Side-chain edits in a minibinder against DMP19

The starting design was a helical minibinder of 93 residues, set against the C-terminal domain-containing protein of the DMP19 family of bacterial DNA mimics.

Target sequence: MNPGDVVDLVMELESEVNNGGLHQFFYNSSGDSTSDTINALESIGATVFADILRRAASKFPGNMPPRDTMQRRALMQEKLPRADVFRDLDKEFLAYPEDLSGLIAAYKRQFPNVAFRAREEI

Starting binder sequence: MRINYDPNSDDPEDVKAFLRDLVEMYRSGELAEILRGATPDQARVLRNFAKVLRNRVGPEVLADPEKAAEYLADMLGPKYLAKIAKILRALLQ

In silico complex, binder last:
Amino acid sequence: MNPGDVVDLVMELESEVNNGGLHQFFYNSSGDSTSDTINALESIGATVFADILRRAASKFPGNMPPRDTMQRRALMQEKLPRADVFRDLDKEFLAYPEDLSGLIAAYKRQFPNVAFRAREEI
Amino acid sequence: MRINYDPNSDDPEDVKAFLRDLVEMYRSGELAEILRGATPDQARVLRNFAKVLRNRVGPEVLADPEKAAEYLADMLGPKYLAKIAKILRALLQ
């Protein structure tokens, strides 16, 4: 996975959780890349955040959300119908147990020749 | 000094006072003005905080900064707040 994708996946997770929690992350297309997002967090050294997402993923049958968006949404509506199933994990995430912005910045510095996207939300 | 929050304080009233100030900055439009001077990395942190205020707290609770501060204090950890304080000190100082 290239460094640009690593940063994009981490920033997408952070944006979704701040906006609507882990339930929103899984419900939206961001959830298609749950496994890659866990690996991206590990790559930047965000191991506590990776554990939080891994534990959230374990609430799905088979310990991982389906990659297919429609299959995953149907499964969430059936087995995880309320966002409060992730309430405690959202609280852990929003406690920011690691300096996530600092880890992202440090990772970017390892690749000075990569043009990282500014994930702006207007 | 506008940002006098001590992230090492154990006093929950210091946390709530800072959060009340942050809510007022959001409500007044001052946070949006501060964002114009922010680097992309600083702006991303502040924009994520704005998402919590807009979408997790919501307008009814935000109308009462004391209640919003109590709600946020239960939701957000001290490291989240320390990062915001550091960024705001750099941008306002």
């Amino acid at each position: 996975m290239n460094p640009g994708d690593v940063v994009d996946l981490v920033m997408e997770l952070e944006s979704e959780v701040n906006n609507g929690g882990l339930h929103q992350f899984f419900y939206n297309s961001s959830g298609d890349s749950t496994s890659d997002t866990i690996n991206a967090l590990e790559s930047i050294g965000a191991t506590v955040f990776a554990d939080i997402l891994r534990r959230a993923a374990s609430k799905f049958p088979g310990n991982m959300p389906p990659r297919d968006t429609m299959q995953r949404r149907a499964l969430m509506q059936e087995k995880l119908p309320r966002a409060d199933v992730f309430r405690d994990l959202d609280k852990e995430f929003l406690a920011y147990p690691e300096d996530l912005s600092g880890l992202i910045a440090a990772y970017k510095r390892q690749f000075p020749n990569v043009a990282f996207r500014a994930r702006e939300e207007i | 000094m506008r940002i006098n929050y001590d992230p090492n304080s154990d006093d929950p009233e210091d946390v709530k006072a800072f959060l009340r100030d942050l809510v007022e900055m959001y409500r007044s439009g001052e946070l949006a003005e501060i964002l114009r001077g922010a680097t992309p990395d600083q702006a991303r942190v502040l924009r994520n905080f704005a998402k919590v205020l807009r979408n997790r707290v919501g307008p009814e609770v935000l109308a009462d900064p004391e209640k919003a501060a109590e709600y946020l204090a239960d939701m957000l950890g001290p490291k989240y707040l320390a990062k915001i304080a550091k960024i705001l000190r750099a941008l306002l100082q």

The binder's helix 3 lay along the target's stretch from M11 to G20, while helices 5 and 6 and the loop between them met the target from K91 to S101. All structures and outcomes here were computed, so even a believable effect on binding remains a prediction. Each round compared one binder edit with the parent sequence, meaning the best design up to that point.

Round 1 tried R56M in helix 3. The arginine had hydrogen bonded to the backbone of target V17, packed against G20 and formed a salt bridge with D90. The variant ranked far lower. Methionine lay against target N18 and L94 instead. It cannot donate a side-chain hydrogen bond, which probably suited this patch of exposed backbone poorly.

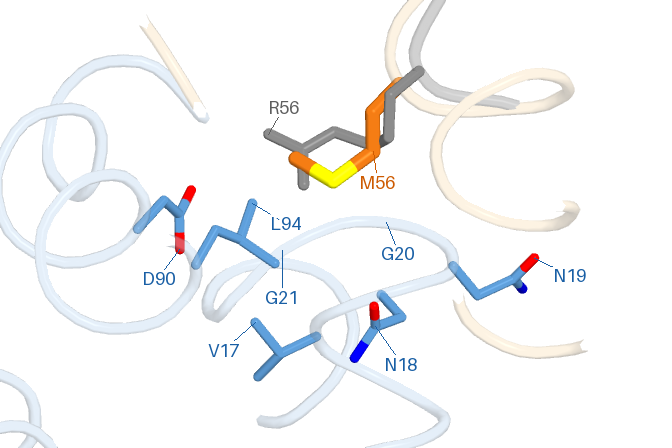
R56M near target V17, G20 and D90, with the old side chain gray, the new one orange and target residues blue. Each close-up shows one of several predicted models, with close polar atoms joined by dashes; the description keeps to bonds found in a majority of the models.

In round 2, N55P replaced a helix 3 asparagine that rested on target N19 and hydrogen bonded to it. This edit was expected to hurt badly, and no reliable binding pose emerged. Proline lacks both the side-chain amide and the backbone NH, so it may have disturbed the helix as well as the contact.

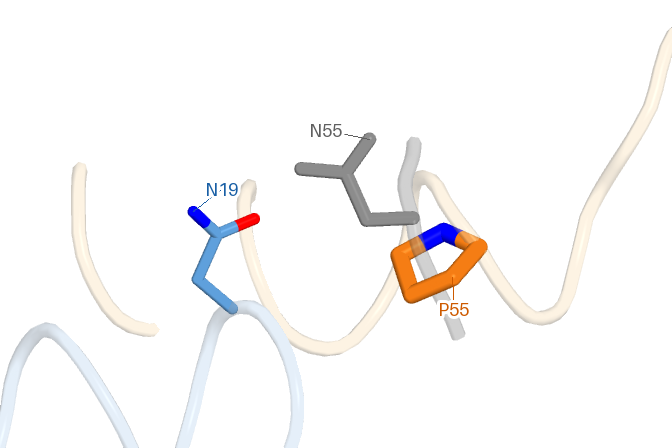
N55P, laid onto the parent's pose, beside target N19.

Round 3 turned to helix 6 with Y80W. The tyrosine had hydrogen bonded to target N18 while packing against L94 and Y96. By the score, tryptophan was far inferior. It kept only the Y96 contact, although binder N48 gained a hydrogen bond to target E14. The larger ring apparently could not reproduce tyrosine's fit.

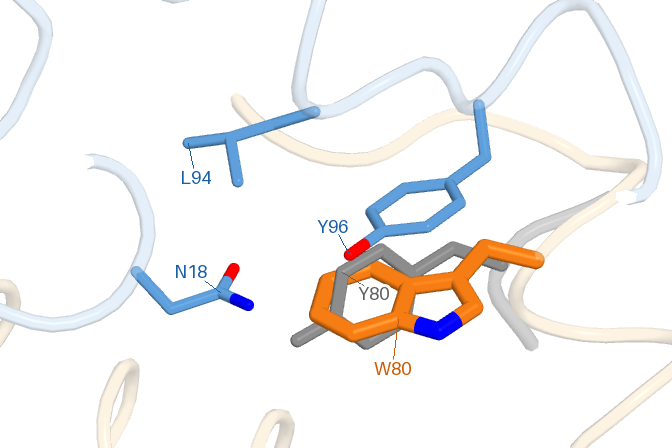
Y80W with target N18, L94 and Y96.

R56N, in round 4, put a short amide in place of the arginine that reached target V17, G20 and D90. It ranked much lower. Asparagine bonded to the backbone of target N18 and N19 but lost the original contacts, suggesting that polarity was not enough without the right reach.

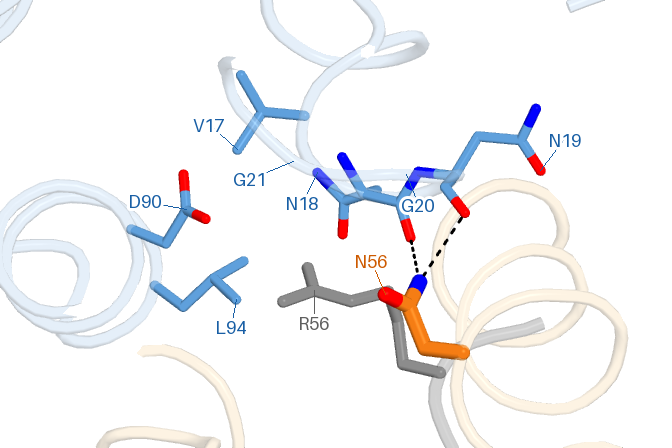
R56N beside target V17 through G21.

Round 5 tested R47L, at a helix 3 arginine that only grazed target E120 and E121. The edit was expected to help, and it entered the parent sequence. Leucine settled against E120, E121 and I122 at the target's tail, and binder L76 gained contact with target L94. A compact nonpolar group may have covered the tail better than a flexible, charged one.

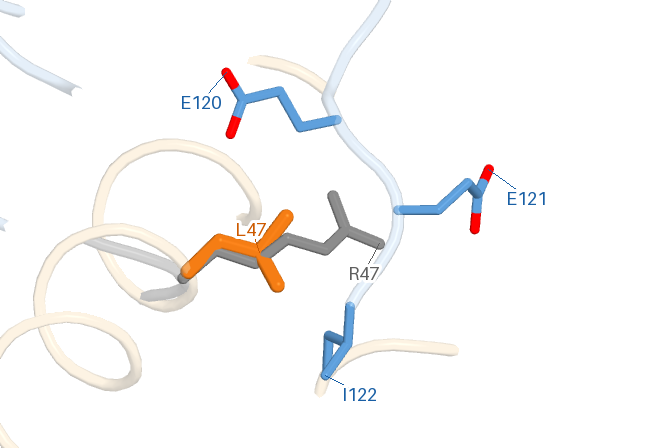
R47L with target E120, E121 and I122.

One helical turn away, round 6 made A43Y, enlarging an alanine that sat against target R119. The design ranked lower. Tyrosine kept that contact and added a hydrogen bond to the backbone of target E120, so the contacts did not explain the decline.

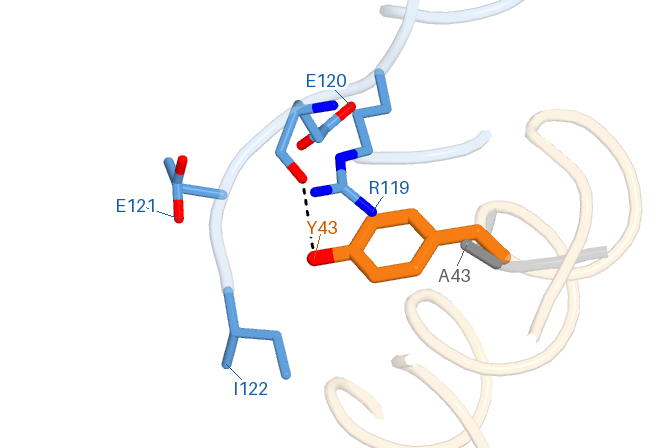
A43Y beside target R119 through I122.

Round 7 brought R56H. In the parent, the arginine bonded to the backbone of target V17, packed against N19 and G20, and paired with D90. Histidine was expected to hurt greatly. It bonded to the V17 and N18 backbone but traded the N19 and G20 packing for L94, while binder G77 and Y80 lost their contacts with that leucine. The rigid ring may have upset the neighboring fit.

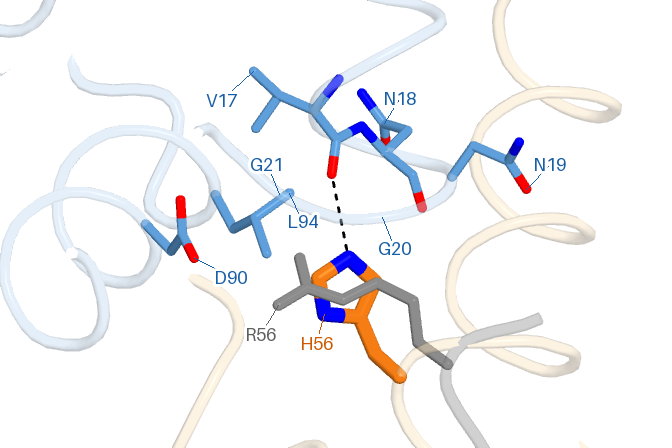
R56H with target V17, N18, G20 and L94.

With L47Y, round 8 exchanged the leucine lying on target E120, E121 and I122 for an aromatic residue. The ranking was essentially unchanged, and leucine stayed. Tyrosine packed against I122 alone, which hinted that this site tolerated different shapes with a nonpolar face.

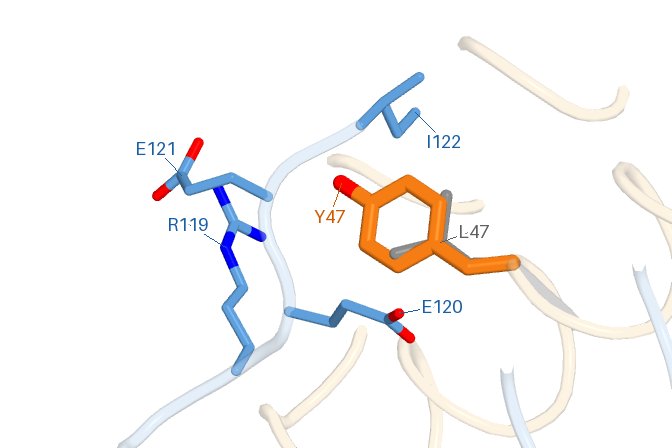
L47Y beside target R119 through I122.

Round 9 tried R56Q, replacing the arginine that contacted target V17, N19, G20 and D90. Glutamine was superior by the score and was carried forward. It hydrogen bonded to the backbone of V17 and N18 and kept the packing on N19 and G20, so the D90 salt bridge had been dispensable. Longer than asparagine and more flexible than histidine, it probably could satisfy the backbone while staying against G20, as none of the other replacements had.

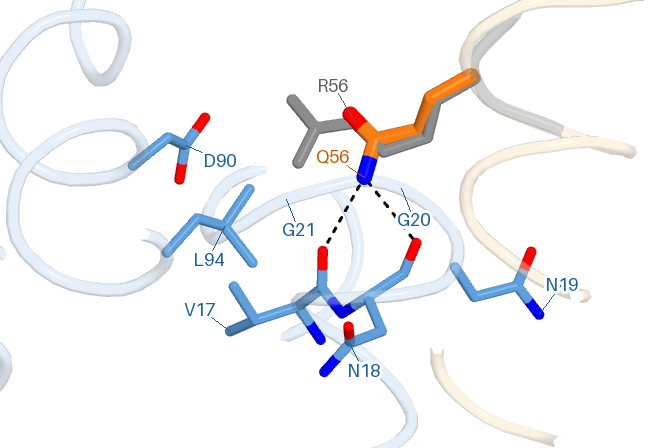
R56Q with target V17, N18, N19, G20 and D90.

In round 10, V45Y enlarged a helix 3 valine that made only faint contact with target S101. The variant fell far down the ranking. Tyrosine packed against S101 and hydrogen bonded to it, while binder K79 lost its bond to the backbone of target P97. The ring may have been too bulky for that space.

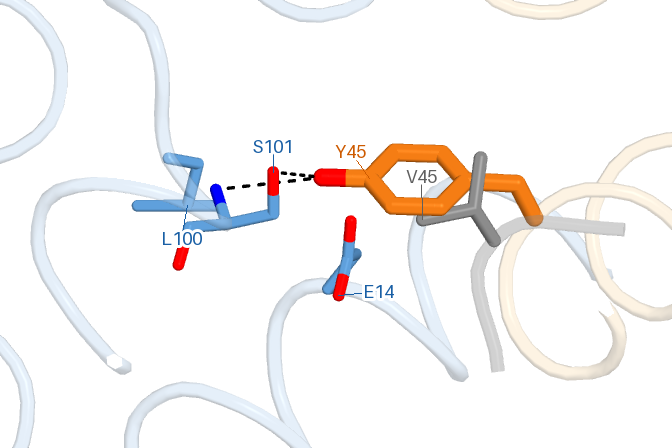
V45Y with target E14, L100 and S101.

The edit in round 11 was K83Y, at a helix 6 lysine that formed a salt bridge with target D99 and a hydrogen bond with S101. It was expected to hurt. Tyrosine merely rested on D99, and new contacts from binder A43, R44 and L47 did not compensate. This acidic spot probably preferred a positive partner.

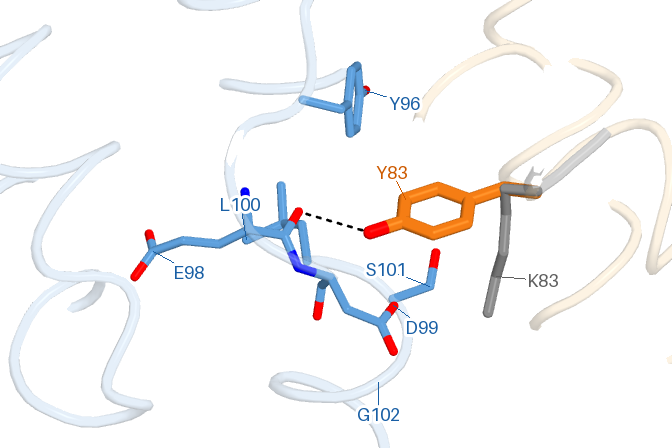
K83Y near target D99 and S101.

Round 12 made Y80Q, removing the tyrosine that linked target N18 with L94 and Y96. The result was inferior by the score. Glutamine touched only Y96, binder G77 lost its backbone bond to target L94, and binder Q56 came away from target N19 and G20. The ring may have helped to seat both parts of the interface.

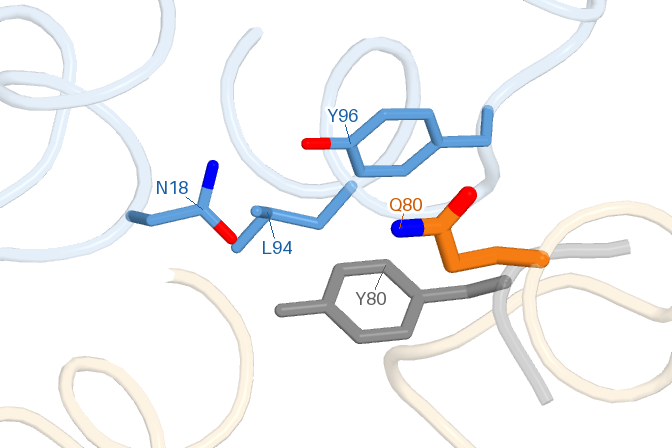
Y80Q with target N18, L94 and Y96.

Round 13 reversed a charge in helix 3 with R44E. The arginine had packed against target M11 and paired with E14. This variant ranked far below the parent sequence. Glutamate kept M11, touched R119 and formed a salt bridge with target K108, but the E14 pairing was gone and binder K51 came close to the like-charged target R119. A poorer overall charge match was the likely cause.

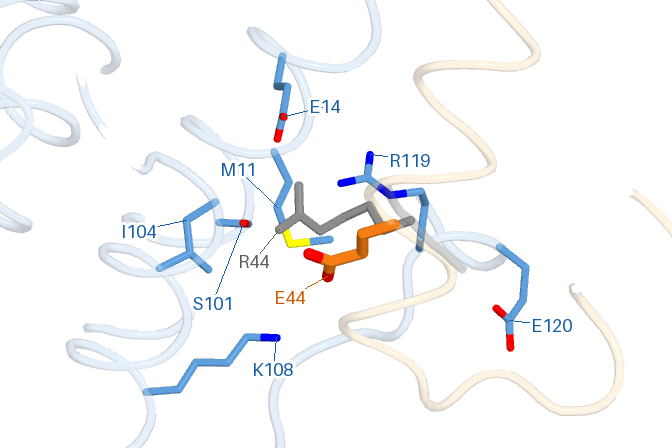
R44E with target M11, E14, K108 and R119.

L76V, in round 14, shortened a leucine in the loop before helix 6 that lay against target L94. It ranked higher and became part of the parent sequence. Valine scarcely reached L94, binder K51 gained packing on target N18, and binder K79 lost its bond to the backbone of target P97. The smaller residue may have let the binder settle differently, but the contacts gave no clear explanation.

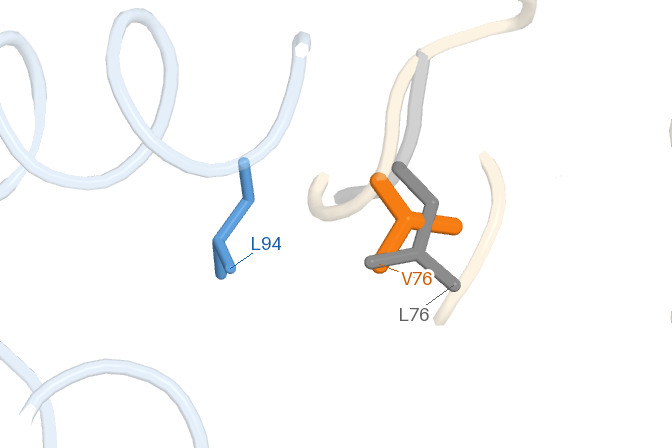
L76V beside target L94.

Round 15 tested Y80I, a nonpolar replacement for the tyrosine contacting target N18, L94 and Y96. The edit was expected to hurt severely. Isoleucine retained only Y96. It has no group to hydrogen bond with N18 and was probably too short to span the site.

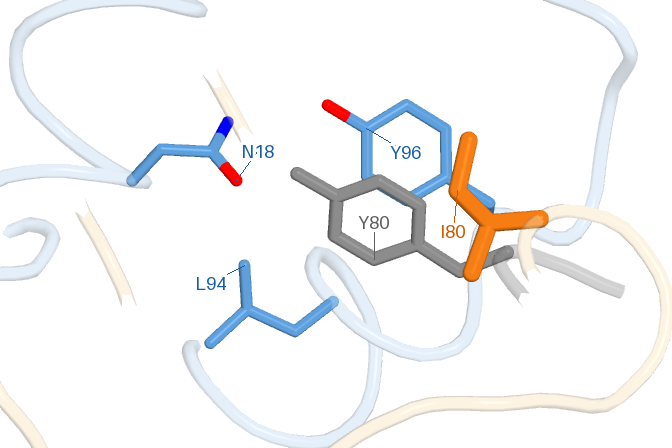
Y80I with target N18, L94 and Y96.

In round 16, N55D changed the amide that touched and hydrogen bonded to target N19 into a carboxylate. It was far inferior by the score, and its pose could not be predicted with confidence. Since the shape hardly changed, the lost hydrogen-bond donor or the added charge beside an acidic target was probably responsible.

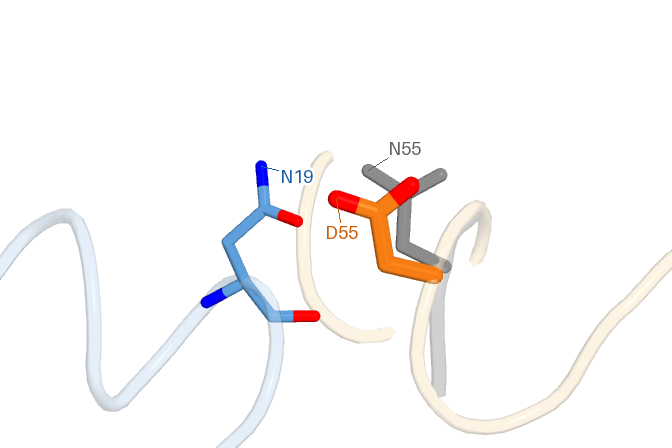
N55D, laid onto the parent's pose, beside target N19.

Round 17 tried Y80H, putting a smaller ring where tyrosine met target N18, L94 and Y96. Histidine ranked lower. It contacted only Y96, and binder Q56 lost its packing on target G20. Although aromatic and polar, it seemed to lack the length to reach N18.

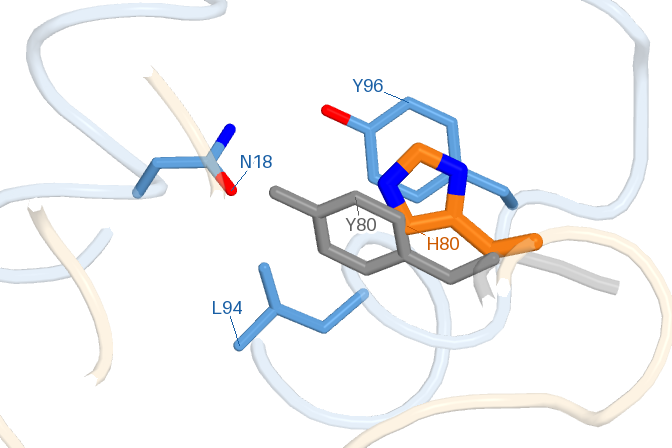
Y80H with target N18, L94 and Y96.

Round 18 made Y80T, which offered a hydroxyl without the ring that lay on target L94 and Y96 and carried tyrosine's hydroxyl to N18. The variant ranked much lower and gave no dependable pose. A hydroxyl so close to the backbone presumably could not do the same job.

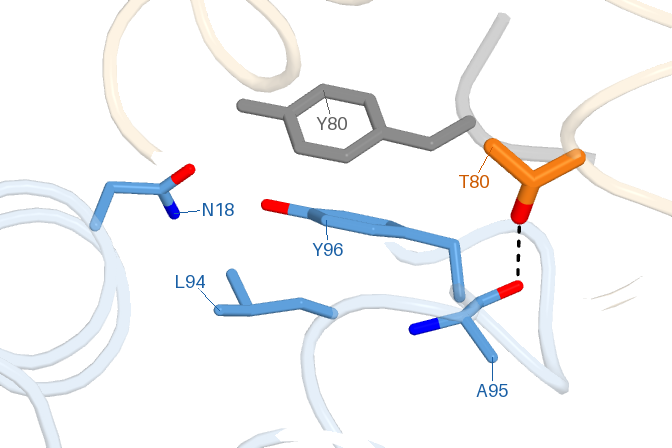
Y80T with target N18, L94, A95 and Y96.

The best design overall carried R47L, R56Q and L76V. It ranked far higher than the start, and its interface was predicted with confidence.

Final binder sequence: MRINYDPNSDDPEDVKAFLRDLVEMYRSGELAEILRGATPDQARVLLNFAKVLRNQVGPEVLADPEKAAEYLADMVGPKYLAKIAKILRALLQ

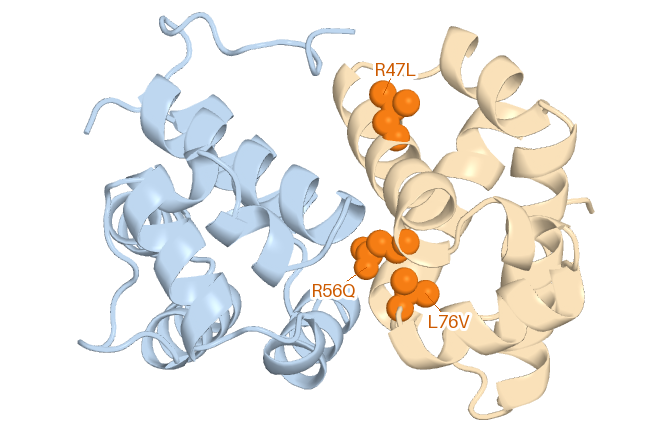
The final complex, with the target pale blue, the binder pale orange and the side chains changed from the start as orange spheres.

The predictions favored a binder built around the target's V17 to G20 segment. Binder N48, K51 and V52 packed around target N18, while neutral amides suited the positions that followed: asparagine at 55 for target N19, and glutamine at 56 for the V17 and N18 backbone. Position 80 called for tyrosine, the only residue tried that both bonded to target N18 and covered L94 and Y96. Beside it, binder G77 made a backbone hydrogen bond with target L94.

Around this center, the predictions favored positive side chains facing the target's acids, with binder R44 at E14 and binder K83 at D99. Binder D41 also paired with target K108, though it was never varied. Leucine or tyrosine suited position 47, although leucine's packing on the tail was not among the final design's main contacts, and valine was preferred to leucine at 76. The changes to avoid were tyrosine at 43, 45 or 83, an acid at 44 or 55, proline at 55, and methionine, asparagine or histidine at 56, even where they brought new contacts.